A binder for this site on the Streptomyces antibiotic biosynthesis monooxygenase had to cover a small nonpolar patch set among charged side chains. Proline, leucine and alanine offered a shallow helical surface, while the many arginines and the acidic residues around them were costly to strip of water without supplying a partner.

Target sequence: MGDMSNRPNAAERATPTALPEPPYYAAIFTSLRTDAASDTGPDDPDGYARTAERLSRLVRDIPGFLGEDFAHTPGGLAVSIAYFSDLAGIERWREHPDHLAAKRRGRARWYERYAIHIARVEQHHEFSRPV

Starting 80-residue minibinder: NNFGDKNGKLLDLKAEKTDEYYKYDILLKVGDEEKRVKVRVDKADIPNPKDGEFEAEVAIYAGVLPYVSEEVMDEIIDKV

Computed backbone of the complex, before any changes:
Amino acid sequence: MGDMSNRPNAAERATPTALPEPPYYAAIFTSLRTDAASDTGPDDPDGYARTAERLSRLVRDIPGFLGEDFAHTPGGLAVSIAYFSDLAGIERWREHPDHLAAKRRGRARWYERYAIHIARVEQHHEFSRPV
Amino acid sequence: NNFGDKNGKLLDLKAEKTDEYYKYDILLKVGDEEKRVKVRVDKADIPNPKDGEFEAEVAIYAGVLPYVSEEVMDEIIDKV
Repeated sequence: MGDMSNRPNAAERATPTALPEPPYYAAIFTSLRTDAASDTGPDDPDGYARTAERLSRLVRDIPGFLGEDFAHTPGGLAVSIAYFSDLAGIERWREHPDHLAAKRRGRARWYERYAIHIARVEQHHEFSRPV
Repeated sequence: NNFGDKNGKLLDLKAEKTDEYYKYDILLKVGDEEKRVKVRVDKADIPNPKDGEFEAEVAIYAGVLPYVSEEVMDEIIDKV
């Protein structure tokens, strides 16, 4: 899964992605980053940020993709969740050449550790504060 | 997973890196047949010059994906 999202841009507030009625699937990537992945200075010297942005764009074209959520505590855990309508969508993304290359690079340079969980979502509840 | 179903094995690998391109000639054994996969990445096509090796890896994965498991893909990358 290696979703190394650097999204959304600074001008847009993150919000939980809107999803259809279950069932659907979540590919959950939880990671602790190395210093190399955390140093995104002006030129992104190790390429983590621009790779993450590229993957975030590419995953949207995978048939079955429903949306994504991302959160990162600076110096701590990052969690990326990509949602798909079926397991075939997750498999298509797992086999994407850019994703494969990024995953290898992540094991070599960007992550101290990570976990990937594939889960079937049975129920969801959404809340929005009334205006 | 789909990678576990693919049975291609690496027979030979030649790599050439110059100021202008990355080029790879990958010979695979797939069932009873040999498959030759040729991959070329021109450096002029790479938006950020620092990403040359990453782009080459992506191209290799794309070229051999139909034939080999992820383990064999990684074996190929480890040798370039």

Every structure and binding outcome described here was computed, and none was measured. Each mutant was built on the best design up to that point, called the parent sequence, and compared with it.

## Mutant 1: F3R/E57L/L65V

In the starting binder, loop residue F3 lay against target R94. In the first helix, E57 formed a salt bridge with target R105, and L65 grazed target E95 and L100. Grafting F3R/E57L/L65V onto this design improved its predicted grip, and the mutant became the parent sequence.

R3 had no steady partner, L57 lightly touched target A101 and R104, and V65 remained marginal. Elsewhere, binder K6 and D74 gained salt bridges to target E95 and R104. These may have helped, but no single replacement could be credited.

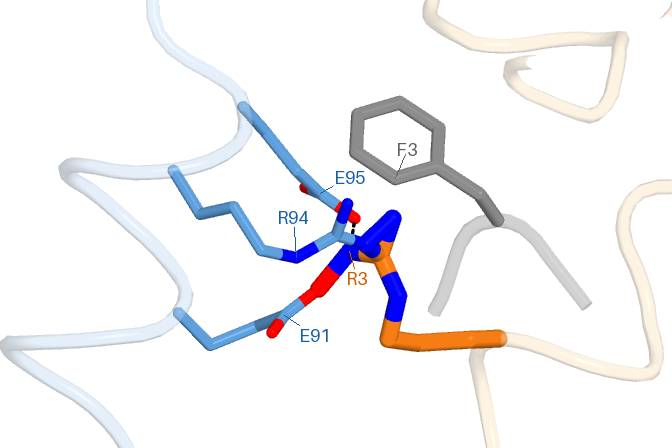
F3R near target E91, R94 and E95, with the old binder laid onto the new pose; the old side chain is gray, the new one orange and the target's residues blue. In every panel, a dashed line is a polar contact in that particular model; the text goes by what most predictions agree on, which may be fewer bonds.

## Mutant 2: D51M/F54N/E55M

Binder D51 and E55, in the first helix, paired with target R50 and R54, while F54 rested on target T51, A101 and A102. Had D51M/F54N/E55M been adopted, the target would be expected to be held far more weakly.

The mutant could not be placed reliably. Removing an aromatic ring along with its flanking acids probably cost both packing and charge complementarity.

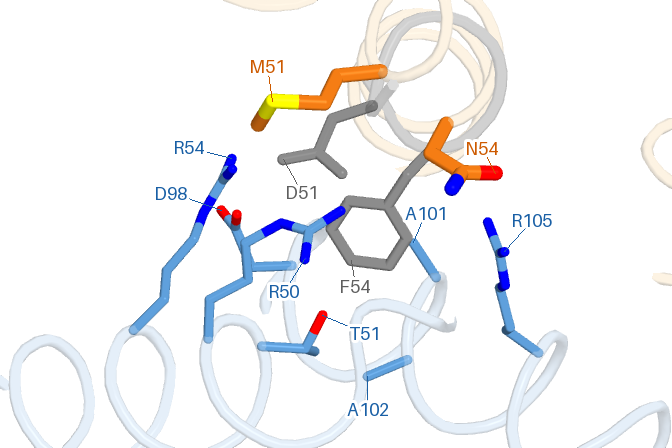
F54N and D51M laid onto the earlier design's pose, near target R50, T51, A101 and A102.

## Mutant 3: N48D/I77Q

Binder loop residue N48 brushed target R50, and I77, in the second helix, lay against target R104. The N48D/I77Q mutant was predicted to bind far less tightly than the parent sequence and was dropped.

D48 gained a salt bridge to target R50, but binder K50 now sat near that same positive charge. Q77 still contacted target R104. Repulsion, or a polar amide against the arginine's hydrocarbon stem, may have outweighed the new bridge.

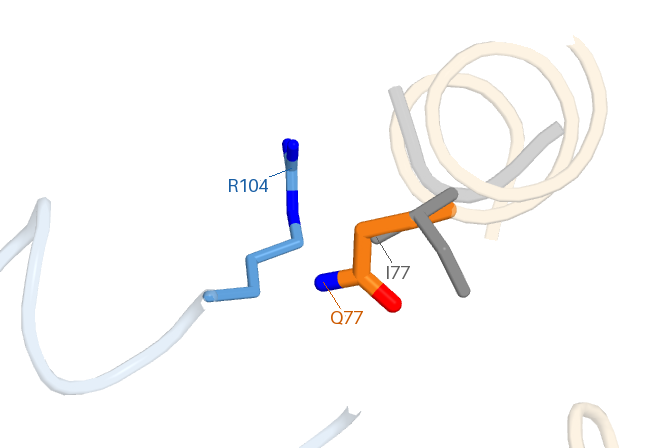
I77Q beside target R104.

## Mutant 4: R3G/E70Q/D78E

Binder R3 had no steady contact. In the second helix, E70 bridged to target R94, K103 and R107, and D78 to target R104. Grafting R3G/E70Q/D78E onto the parent sequence greatly loosened its modelled grip, and none of the replacements was kept.

The binder shifted, none of the new residues held a contact, and binder D74 lost target R104. A plausible cause was that the second helix gave up salt bridges and received no packing in exchange.

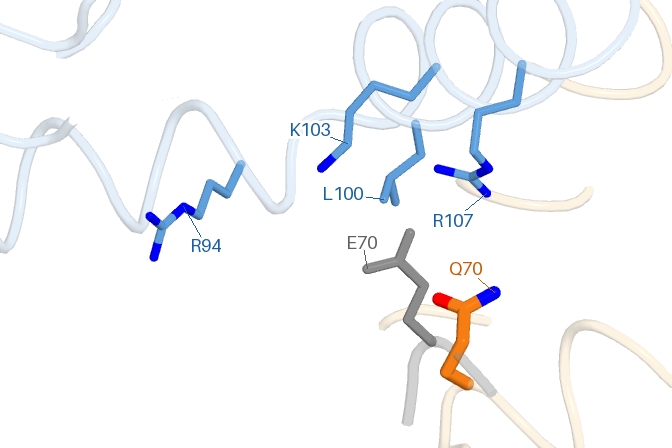
E70Q near target R94, L100, K103 and R107.

## Mutant 5: K6L/E55K/Y61F

Binder loop residue K6 paired with target E95, and E55 with target R54. Y61, in the first helix, covered target P97, L100, A101 and R104. With K6L/E55K/Y61F in place, the target was predicted to be held about equally tightly, so the parent sequence stayed.

F61 preserved the ring's contacts, suggesting that the hydroxyl was dispensable. L6 and K55 had no steady partners, and binder D74 and D78 lost their bridges to target R104. Those bridges may have contributed little, or added packing by binder F54 and L57 compensated.

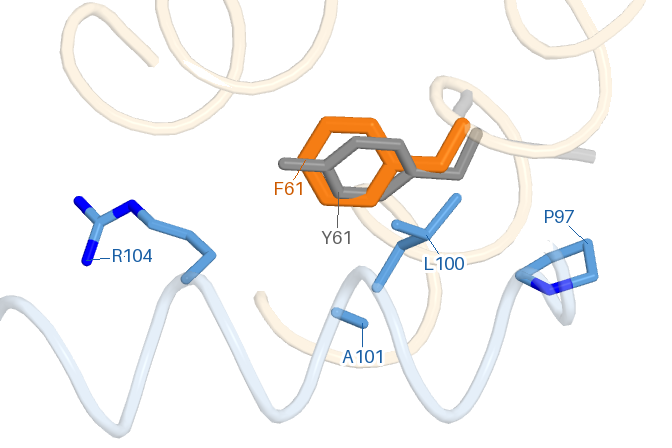
Y61F with target P97, L100, A101 and R104.

## Mutant 6: K50I/E70Y

Binder K50, in the first helix, skimmed target D43 and R50, while E70 paired with target R94, K103 and R107. The K50I/E70Y mutant was predicted to bind far more tightly than the parent sequence and took its place.

Y70 packed against target R94 and L100 and hydrogen-bonded to E91. I50 made a backbone hydrogen bond to target R105, which also gained a salt bridge from binder E53 and packing from F54. Tyrosine may have repaid the lost bridges by burying surface, and removing lysine may have eased repulsion near the arginines, but the effects were not separated.

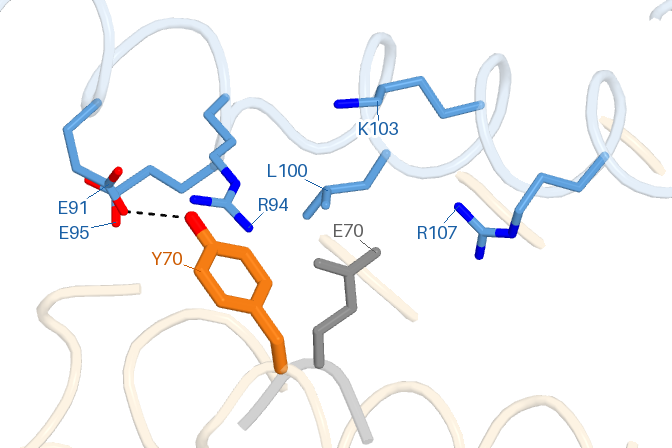
E70Y among target E91, R94, L100, K103 and R107.

## Mutant 7: F54N/D78E

Binder F54 now sat among target T51, R54, A101, A102 and R105, and D78 paired with target R104. Grafting F54N/D78E onto the parent sequence sharply weakened its computed grip, and the mutant was set aside.

E78 kept the bridge, whereas N54 only grazed target A101 and R105, and neighboring polar contacts disappeared. The lost ring was the likelier cause, since a small amide cannot fill the same space.

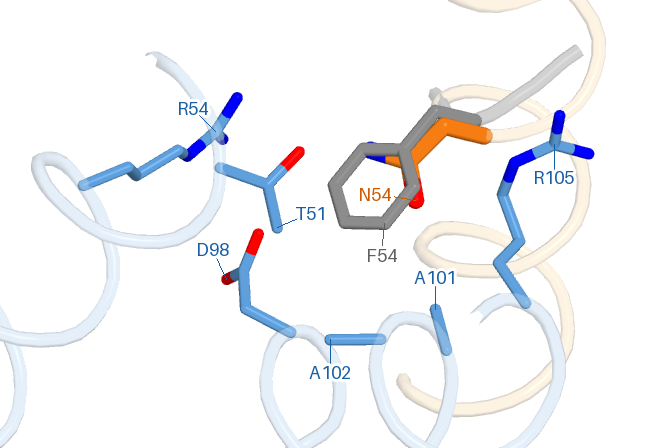
F54N among target T51, R54, A101, A102 and R105.

## Mutant 8: L57V/A62L

In the binder's first helix, L57 rested on target A101 and A62 on target P97. Had L57V/A62L been adopted, the predicted hold on the target would have been far weaker.

V57 still reached target A101, but L62 lost contact and the binder moved, separating its V58 from target D98 and its E55 from target R54. Leucine may have been too bulky where alanine had fitted, and valine also favors helices less than leucine does.

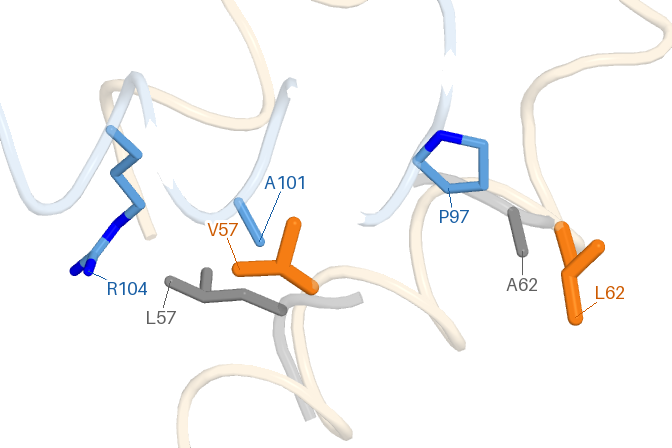
L57V and A62L near target P97, A101 and R104.

## Mutant 9: R3K/Y61L

In this parent sequence, binder R3 bridged to target E95, and Y61 spanned target P97, L100, A101 and R104. The R3K/Y61L mutant was expected to bind far less tightly and was not retained.

K3 preserved the bridge. L61 kept the nonpolar contacts but no longer reached target R104, and binder D74 lost target R107. The shorter reach of leucine compared with a ring was the likelier explanation.

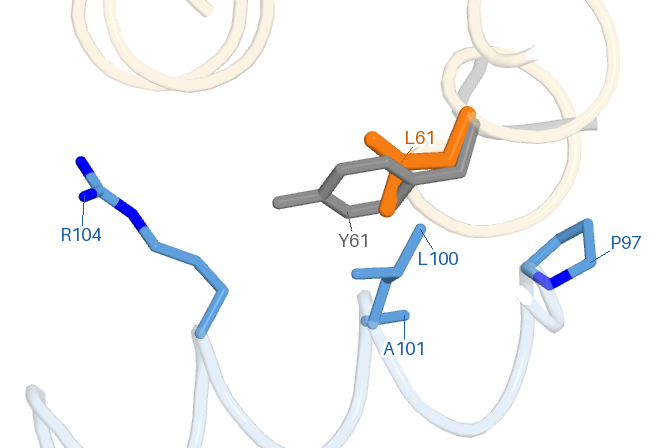
Y61L with target P97, L100, A101 and R104.

## Mutant 10: E53G/Y70A

Binder E53, in the first helix, paired with target R105, while Y70 engaged target E91, R94 and L100. Grafting E53G/Y70A onto the parent sequence greatly loosened its predicted grip, so both replacements were discarded.

Neither small residue held a contact, and binder M73 came off target L100. Either truncation could have been costly, and glycine may also have destabilized the helix.

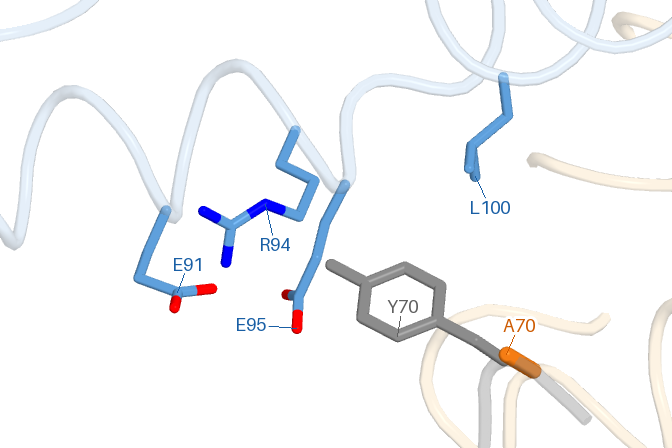
Y70A near target E91, R94, E95 and L100.

## Mutant 11: V58A/Y61I

Binder V58 lay on target P97 and D98, a helical turn from Y61, which stretched from target P97 to R104. Had V58A/Y61I been adopted, the target would have been held far more weakly, according to the prediction.

A58 lost target P97, and I61, like leucine before it, fell short of target R104. Binder D74 again lost target R107. The smaller side chains apparently covered the central patch too thinly.

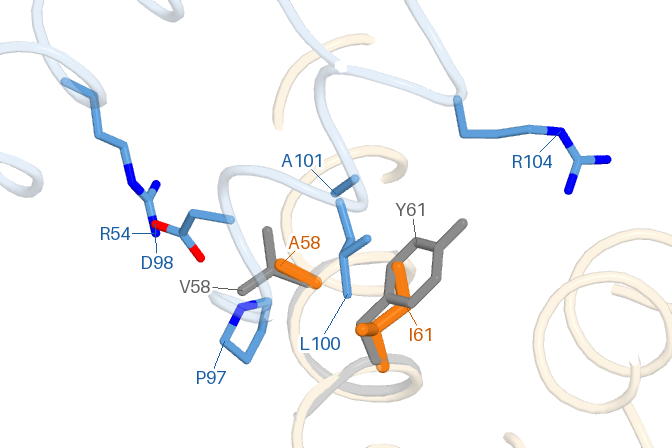
Y61I and V58A with target P97, D98, L100, A101 and R104.

## Mutant 12: D51Y/I77Y/D78Y

Binder D51 paired with target R50, while I77 and D78 met target R104 through packing and charge, respectively. The D51Y/I77Y/D78Y mutant was predicted to bind far less tightly than the parent sequence and went no further.

No dependable binding geometry emerged, so contacts could not explain the result. Lost negative charge and crowding by the tyrosines were both possible causes.

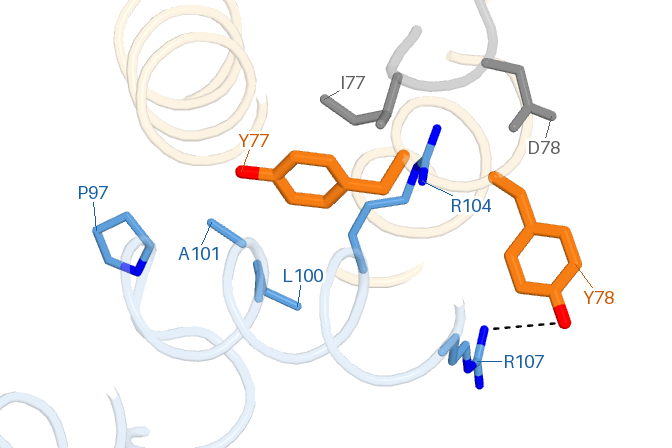
I77Y and D78Y near target L100, R104 and R107.

## Mutant 13: N48Y/E53W

Binder N48 made only glancing contact with target R50, and E53 bridged to target R105. Grafting N48Y/E53W onto the parent sequence loosened its modelled grip, and the pair was not kept.

Y48 packed against target R50, but W53 scarcely reached target R105, which also lost its hydrogen bond with binder I50. The added packing seemingly did not repay those polar contacts.

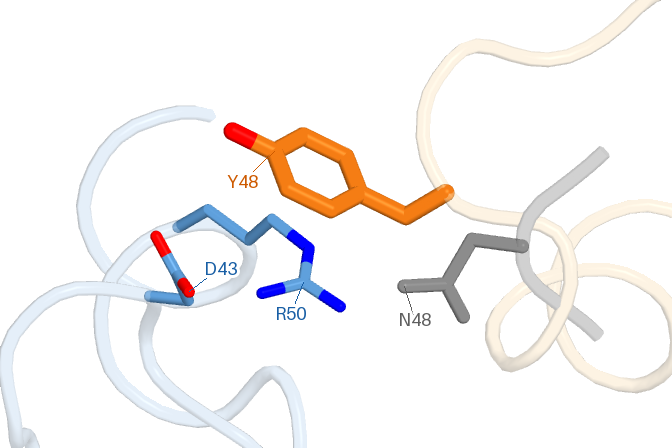
N48Y beside target D43 and R50.

## Mutant 14: I50V/I77L

Binder I50 made a backbone hydrogen bond to target R105, and I77 leaned on target R104. With I50V/I77L in place, the target was expected to be held about as tightly, and the parent sequence was retained.

V50 kept the hydrogen bond, while L77 kept the packing and added a backbone hydrogen bond to target R104. Both positions appeared to tolerate a similar aliphatic side chain.

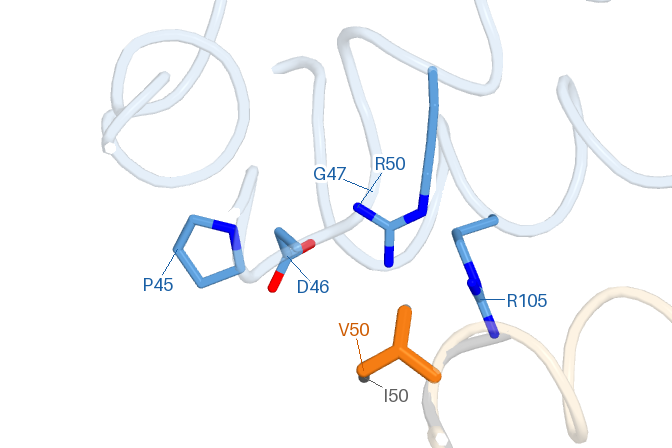
I50V near target P45, D46, G47, R50 and R105.

## Mutant 15: L57F/V58F/Y70F

Binder L57 touched target A101, V58 touched target P97 and D98, and Y70 lay on target R94 and L100 while hydrogen-bonding to E91. The L57F/V58F/Y70F mutant was computed to bind far less tightly than the parent sequence and was rejected.

Its placement was too uncertain to read contacts from. Rings at binder positions 57 and 58 may have overfilled a close interface, and the cost of losing the Y70 hydroxyl remained unknown.

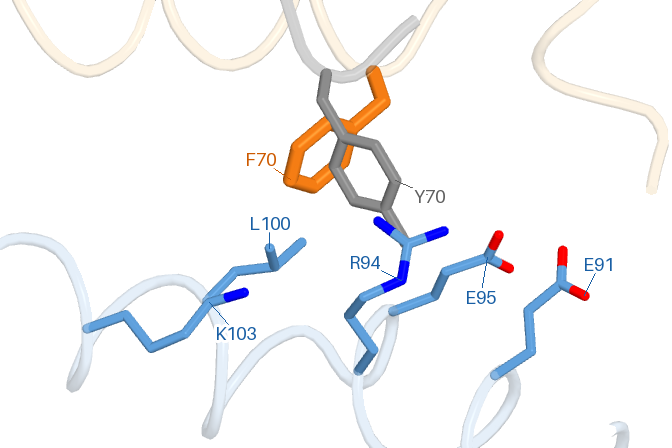
Y70F near target E91, R94 and L100.

## Mutant 16: R3K/I50E/E53F

Binder R3 paired with target E95, while I50 and E53 both engaged target R105. Grafting R3K/I50E/E53F onto the parent sequence greatly weakened its predicted grip, and nothing was carried forward.

None of the new residues found a steady partner. Binder F54 also lost target R105, and M73 lost target L100. Disengagement from that arginine probably mattered, and an acid at binder position 50 did not substitute for the one at 53.

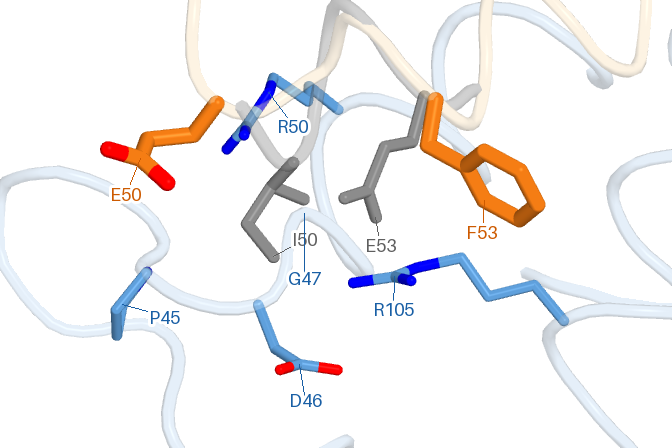
I50E and E53F near target D46, R50 and R105.

## Mutant 17: R3Y/N48Y

In the binder's loops, R3 bridged to target E95 and N48 grazed target R50. Had R3Y/N48Y been adopted, the modelled hold on the target would have been far weaker.

Y3 only brushed target R94, Y48 packed against target D43 and R50, and binder M73 left target L100. Since binder K6 took over the bridge to target E95, the contacts did not readily explain so large a loss.

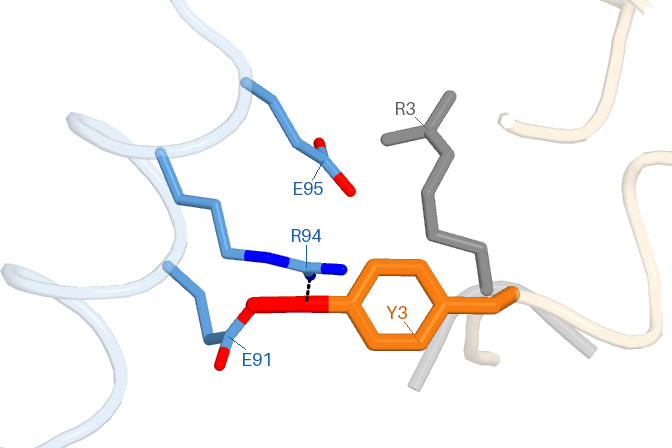
R3Y near target E91, R94 and E95.

## The resulting design

The best design was mutant 6, which carried F3R/K50I/E57L/L65V/E70Y. It was predicted to bind far more tightly than the start, with a confidently modelled interface.

Final sequence: NNRGDKNGKLLDLKAEKTDEYYKYDILLKVGDEEKRVKVRVDKADIPNPIDGEFEALVAIYAGVVPYVSYEVMDEIIDKV

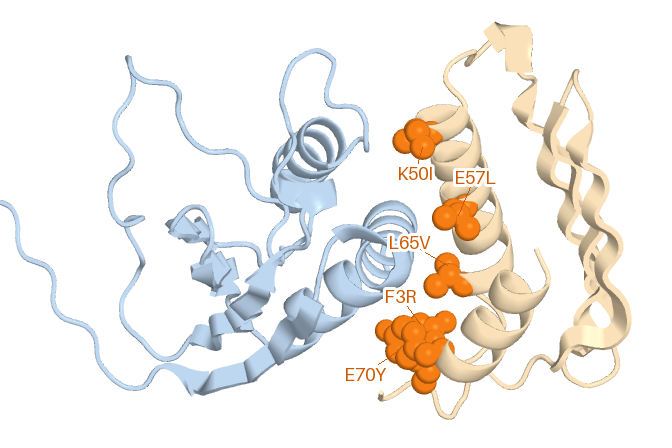
The whole final complex, with the target pale blue, the binder pale orange and the side chains that differ from the start as orange spheres.

The predictions favored aromatic rings over the target's nonpolar patch and the adjoining arginine stems: binder F54 against target T51, A101, A102 and R105, tyrosine or phenylalanine at binder position 61 reaching from target P97 to R104, and binder Y70 on target R94 and L100. Binder L57, V58, A62 and M73 filled in around them, and positions 50 and 77 suited aliphatic side chains. At the rim, binder D51, E53, D74 and D78 supplied acids for target R50, R105, R107 and R104, although some bridges, including that of binder E55, were lost in one mutant without a net penalty.

Because replacements always came in groups, these preferences remained inferences. The predictions disfavored mutants that traded the rings for smaller side chains, enlarged binder positions 57, 58 or 62, put glutamine or tyrosine at 77, or removed the acid at 53. They favored a closely fitted aromatic and aliphatic center, with acids at its edge facing the target's arginines.